The target is a DUF6894 family protein from Ancylobacter, or possibly one domain of it.

Target sequence: MPIYSFKWSGEELPTEVDLPDEHAAWSEAVMTLGQMLRELDGSFPTEGELEMEVQSETGATVGWISVKTGKGRPPSTHQE

The binder is a nanobody with this starting sequence: QVQLQESGGGLVQAGGSLRLSCAASGSTSSIIRTGWYRQAPGKEREFVAGIQVSGLTYYADSVKGRFTISRDNDTVYLQMNSLKPEDTAVYYCAARALSLSSNARAGTYWGQGTQVTVSS

The site spans target strands (including W8, T15, V17 and L50), a helical stretch from E28 to L40, and loops (including E11, F44 and P45). Both chains are numbered sequentially, without antibody numbering. All structures and binding outcomes here are computed, and none has been measured.

Every substitution is in the nanobody. Each mutant is compared with the reference, the best design up to that point.

## Mutant 1

What happens to binding with L56→Y in CDR2 and A106→Q in CDR3?

Result: It likely goes down. Binder L56 packs against target V17, L19 and E28, while A106 only grazes target W8, S9 and G10. Both replacements are bulkier and might crowd the site, but the mutant has no reliable pose to show this.

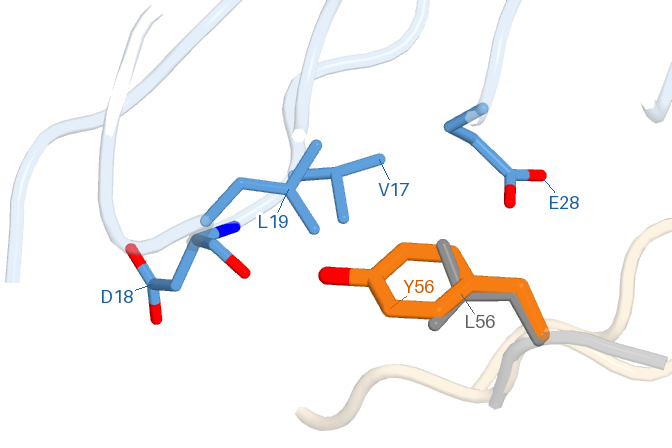
L56→Y laid onto the earlier design's pose near target V17, L19 and E28, with the old side chain gray, the new one orange and target residues blue. In every panel, a dashed line is a polar contact in that particular model; the discussion ignores those that don't recur across predictions.

## Mutant 2

True or false: Q52→F in CDR2 with A104→L in CDR3 would favor binding.

Result: True, as predicted, and this becomes the reference. Position 52 trades a hydrogen bond to target E28 for packing against target F6, T15, V17 and T32. L104 keeps alanine's contact with target F44 and adds P45. Both plausibly bury more nonpolar surface, though their contributions cannot be separated.

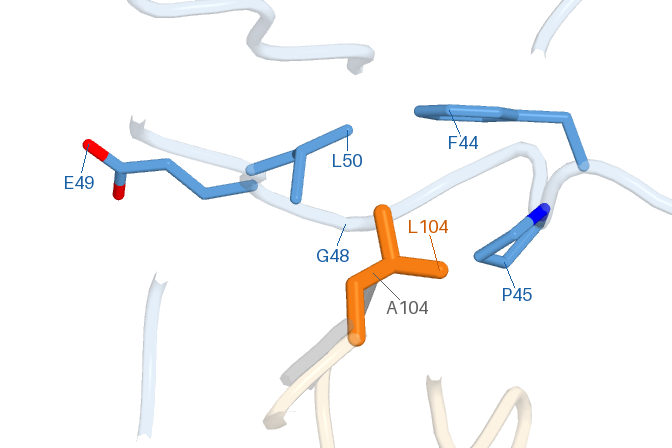
A104→L beside target F44, P45 and L50.

## Mutant 3

Do S29→V in CDR1, S54→W in CDR2 and L100→F in CDR3 leave binding unchanged?

Result: No, predicted binding falls sharply. In the reference, S29 touches target L40, L100 touches target S43, and S54 hydrogen-bonds to target E28 and T32. Tryptophan may be too large against that helix, but no dependable pose emerges and any of the three could be responsible.

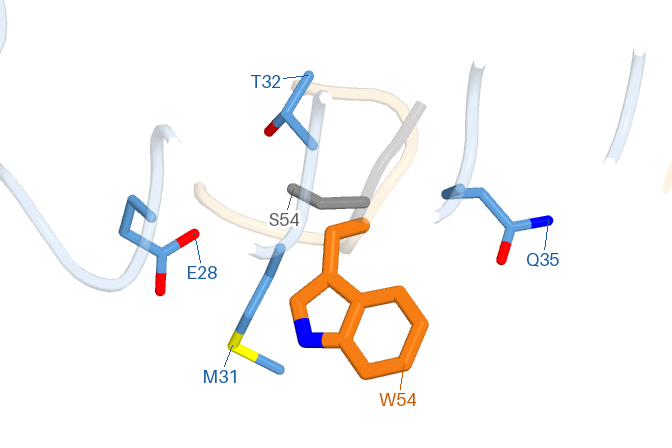
S54→W beside target E28, M31 and T32.

## Mutant 4

What happens to binding with S54→T in CDR2?

Result: It likely goes up, and T54 is carried forward. Threonine keeps the hydrogen bond to target E28, loses the one to T32, and packs against E28 as well as M31 and T32. Its extra methyl group probably fills space while the hydroxyl still serves the carboxylate.

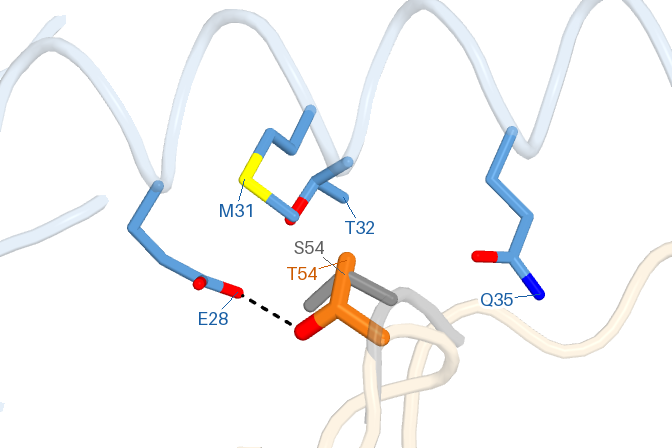
S54→T beside target E28, M31 and T32.

## Mutant 5

True or false: Y58→G in CDR2 would favor binding.

Result: False; it is predicted to disfavor binding strongly. The tyrosine lies on target strand residues T15 and V17. Glycine removes that cover and may loosen the binder's backbone, and the mutant cannot be placed with confidence.

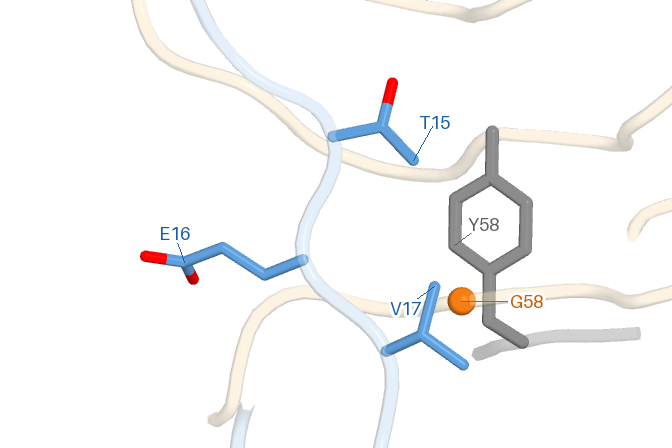
Y58→G beside target T15, E16 and V17.

## Mutant 6

Do F52→L in CDR2 and L98→Y in CDR3 leave binding unchanged?

Result: No, computed binding drops steeply. L52 touches target E28 instead of T15 and V17, and binder L56 loses target L19. Y98 keeps target M36 and L50 and adds W8. Lost strand packing may outweigh that gain, or the tyrosine may itself fit poorly.

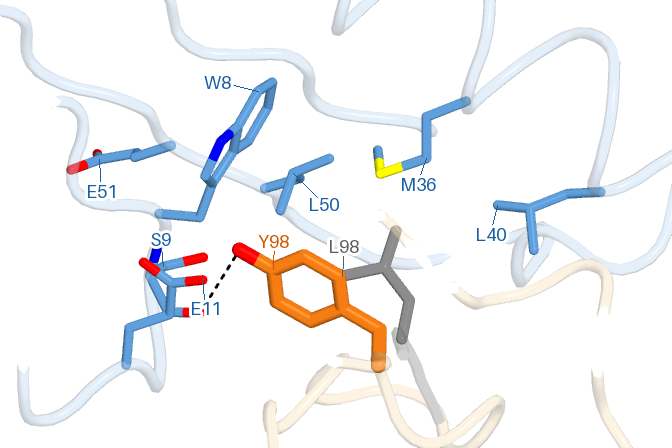
L98→Y beside target W8, M36 and L50.

## Mutant 7

What happens to binding with L104→G in CDR3?

Result: It likely goes down a long way. Leucine packs against target F44, P45, E49 and L50, whereas glycine only brushes target S9 and E49. This largely hydrophobic patch appears to need a side chain over it.

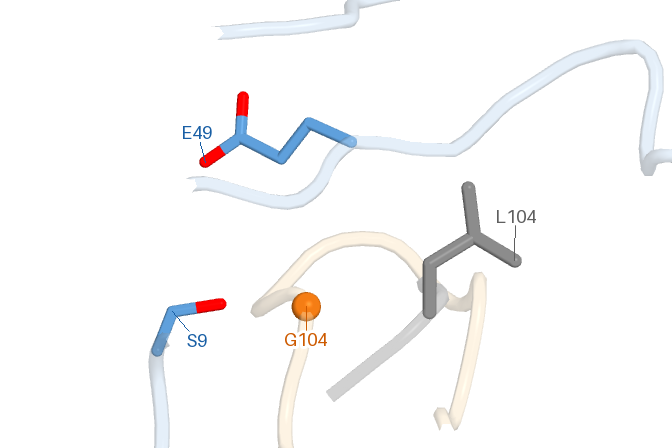
L104→G with the old binder laid onto the new pose, near target S9 and E49.

## Mutant 8

True or false: S29→N in CDR1 with A106→V in CDR3 would favor binding.

Result: True in the prediction, and both join the reference. N29 touches target E39 as serine does. V106 preserves the backbone hydrogen bond with target S9 and adds packing on W8 and E11, although binder R96 stops packing on E11. Valine's added surface is the more visible explanation, but it is not tested alone.

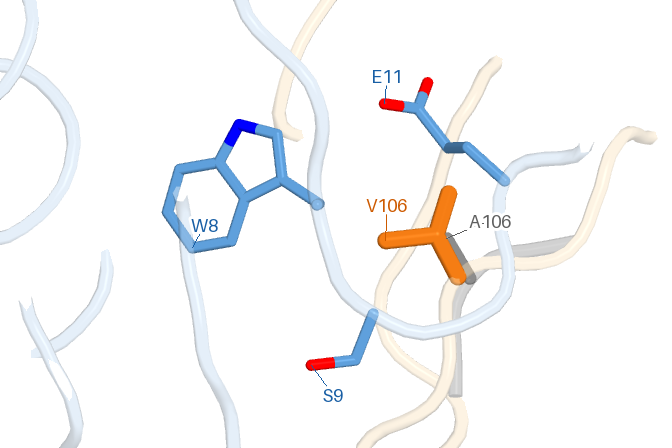
A106→V beside target W8, S9 and E11.

## Mutant 9

Do N29→S in CDR1, with R105→K and V106→A in CDR3, leave binding unchanged?

Result: No, predicted binding goes down. Position 29 still touches target E39, and position 105 still touches target G10. Alanine retains target S9 and E11 but loses W8, again suggesting that packing on this tryptophan helps.

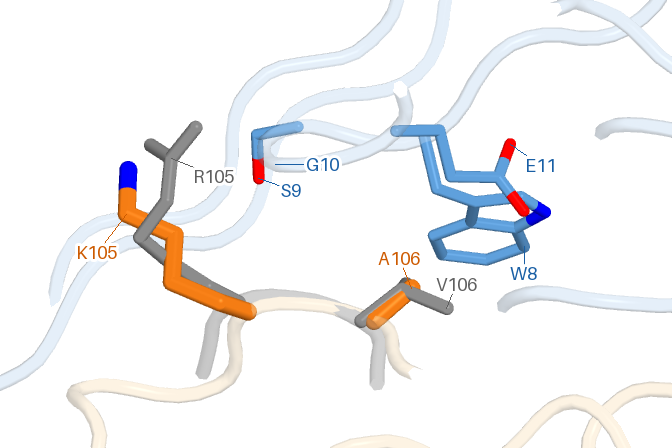
V106→A and R105→K beside target W8, S9, G10 and E11.

## Mutant 10

What happens to binding with N29→Y in CDR1, plus F52→H and L56→V in CDR2?

Result: It likely falls sharply. The reference residues contact target E39 (N29), T15 and V17 (F52), and L19 and E28 (L56). A more polar ring and a shorter aliphatic chain could weaken CDR2 packing, but without a trustworthy pose the cause stays open.

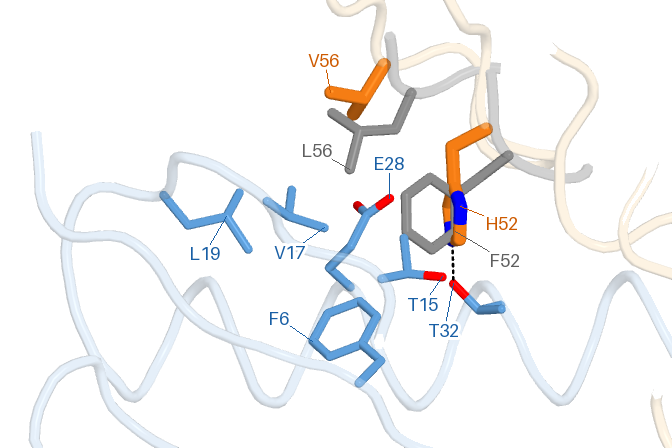
F52→H and L56→V beside target T15, V17, L19 and E28.

## Mutant 11

True or false: Y58→M in CDR2 would favor binding.

Result: False; it is expected to disfavor binding. Methionine still reaches target T15 and V17, though binder L56 loses target L19. A flexible chain probably covers the strand less well than a flat ring.

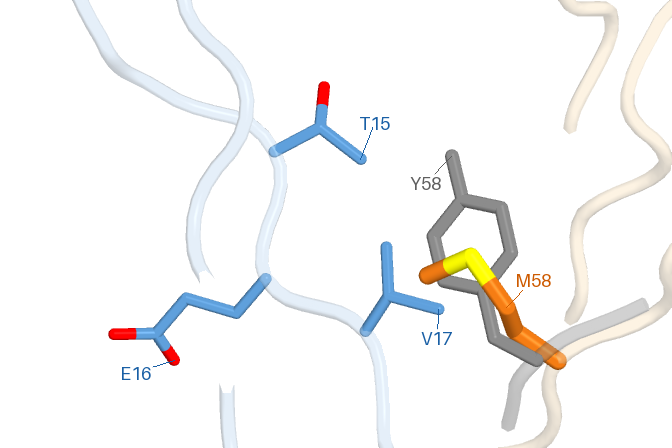
Y58→M beside target T15, E16 and V17.

## Mutant 12

Do F52→E in CDR2 and N103→K in CDR3 leave binding unchanged?

Result: No, modelled binding drops greatly. E52 gives up packing on target T15 and V17 and puts a negative charge near target E28, a probable repulsion. N103 only skims target E49, and lysine finds no lasting partner.

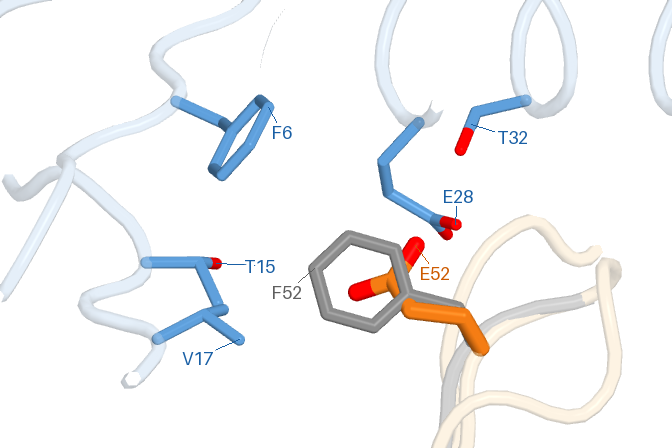
F52→E beside target T15, V17 and E28.

## Mutant 13

What happens to binding with Y58→V in CDR2 and N103→S in CDR3?

Result: It likely goes down markedly. Valine holds target V17 but loses T15, while position 103 remains at the fringe of target E49. Reduced strand coverage seems the likelier cause.

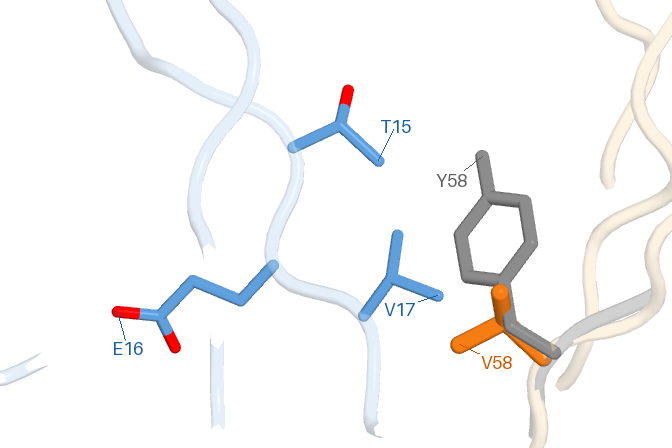
Y58→V beside target T15, E16 and V17.

## Mutant 14

True or false: F52→W with L56→I, both in CDR2, would favor binding.

Result: False; predicted binding is far weaker. Tryptophan keeps target T15 and V17 and adds F6 and T32, while isoleucine keeps target E28 but loses L19. The contacts do not account for so large a drop, though the bigger ring or altered branching may strain the fit.

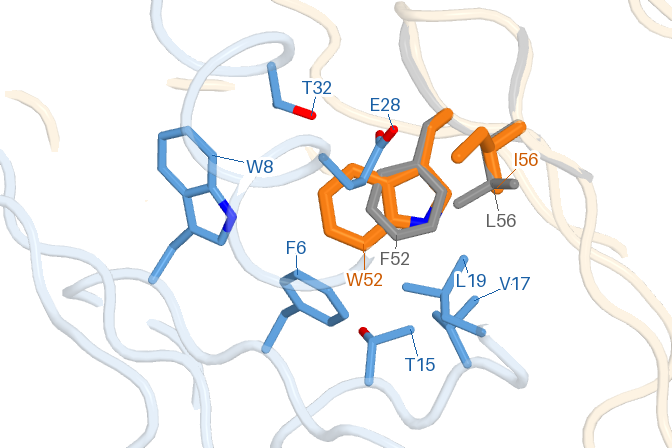
F52→W and L56→I beside target F6, T15, V17, L19, E28 and T32.

## Mutant 15

Do I32→Y in CDR1, with L56→S and Y58→H in CDR2, leave binding unchanged?

Result: No, computed binding declines heavily. Y32 keeps packing on target W8 and M36 and hydrogen-bonds to W8 and T15, but binder R33 loses its salt bridge to target E11 and its hydrogen bond to T15. S56 swaps packing for a hydrogen bond to target E28, and H58 shifts from target T15 toward L19. The new polar bonds apparently do not repay these losses.

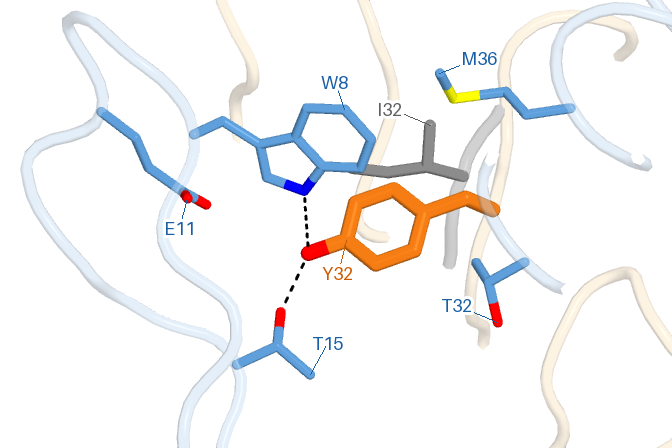
I32→Y beside target W8, T15 and M36.

## Mutant 16

What happens to binding with V53→S in CDR2?

Result: It likely goes down. The backbone hydrogen bond to target Q35 survives, but packing against that residue disappears. This part of the helix seems to prefer a nonpolar side chain.

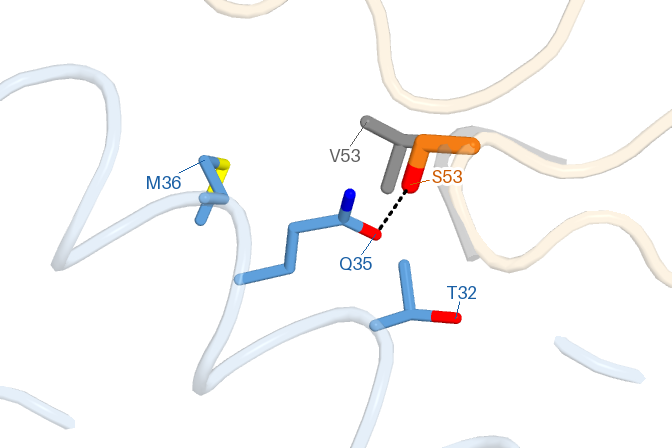
V53→S beside target T32, Q35 and M36.

## Mutant 17

True or false: S30→N in CDR1, Y58→S in CDR2 and L104→F in CDR3 would together favor binding.

Result: False; a large loss is predicted. Position 30 stays marginal near target L40, and F104 adds target G48 and E49 to F44, P45 and L50. However, S58 scarcely reaches the target strand, and binder R33 loses its bonds to target E11 and T15. Those losses could mask any benefit from phenylalanine.

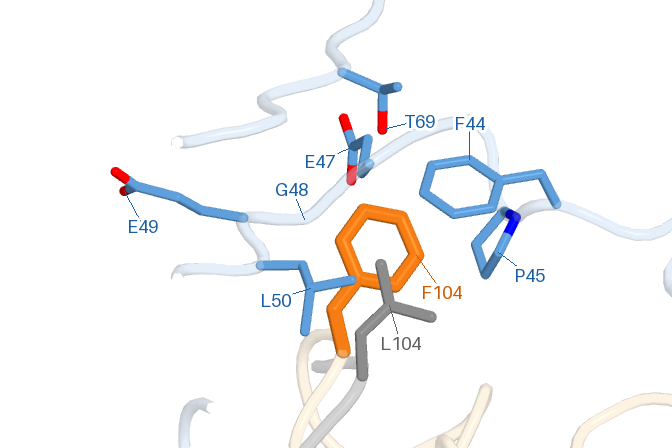
L104→F beside target F44, P45, G48, E49 and L50.

## Mutant 18

Do F52→Q and T54→S in CDR2, with L104→A in CDR3, leave binding unchanged?

Result: No, predicted binding goes down with these starting residues restored. Q52 exchanges packing on target T15 and V17 for a hydrogen bond to E28. S54 still bonds to target E28 but packs only on M31, and A104 loses target P45. The shared theme is thinner packing.

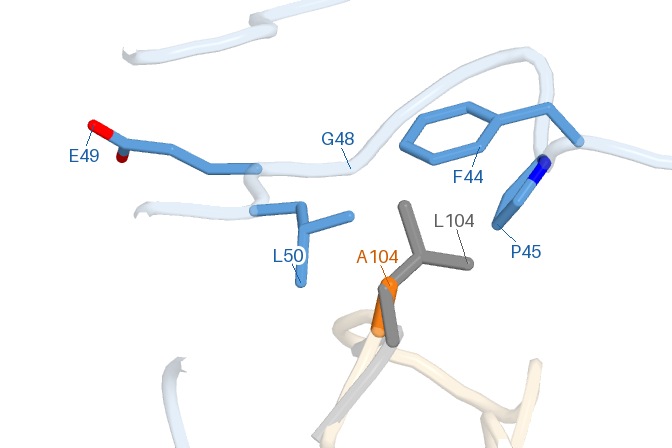
L104→A beside target F44, P45 and L50.

## Mutant 19

What happens to binding with V53→I in CDR2, plus L98→V and S101→D in CDR3?

Result: It likely goes up, and all three are kept. Isoleucine retains the backbone bond and packing at target Q35 and extends to T32 and E39. V98 holds target M36 and L50 as leucine does, and D101 just grazes target P45, where serine has no stable contact. Fuller helix coverage is a plausible reason, though no substitution is isolated.

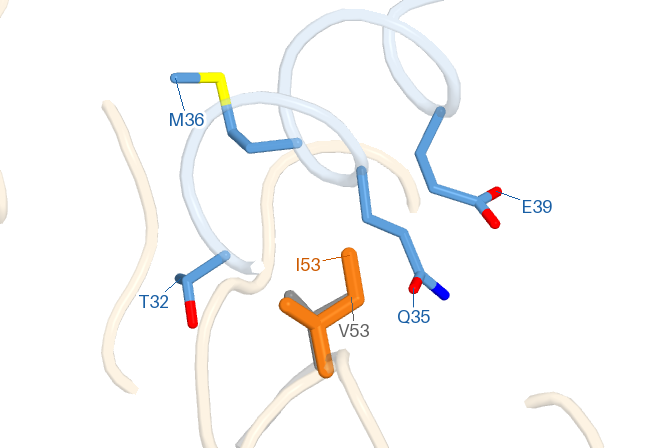
V53→I beside target T32, Q35 and E39.

## What the predictions favor

Mutant 19 is the best design overall, with a confidently modelled interface and predicted binding far above the start. It carries S29→N, Q52→F, V53→I, S54→T, L98→V, S101→D, A104→L and A106→V.

Final sequence: QVQLQESGGGLVQAGGSLRLSCAASGSTNSIIRTGWYRQAPGKEREFVAGIFITGLTYYADSVKGRFTISRDNDTVYLQMNSLKPEDTAVYYCAARAVSLDSNLRVGTYWGQGTQVTVSS

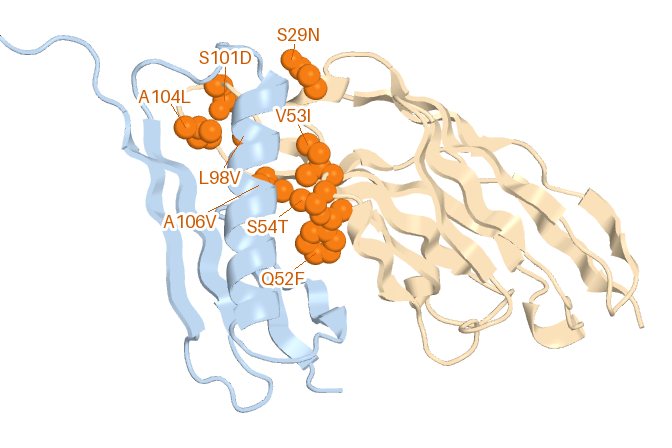
The final complex, with the target pale blue, the binder pale orange and side chains that differ from the start as orange spheres.

The predictions favor close, mostly nonpolar packing around a few polar anchors. In CDR2, they prefer tyrosine at 58 over target T15 and V17, a branched hydrophobic residue at 53 against target Q35, and threonine at 54 bonding to target E28. In CDR3, they prefer a substantial hydrophobic side chain at 104 over target F44, P45 and L50.

Support for binder F52 on the target strand, L56 by target L19, and V106 on target W8 comes only from combined substitutions. The best design also keeps I32 and V98 on target M36, with salt bridges from R33 and R96 to target E11 and from framework K64 to target D18.

The predictions argue against glycine at binder 58 or 104, losing the ring at 58, and serine at 53. More tentatively, they disfavor a negative charge near target E28, tryptophan at binder 52 or 54, and changes that pull binder R33 away from its partners.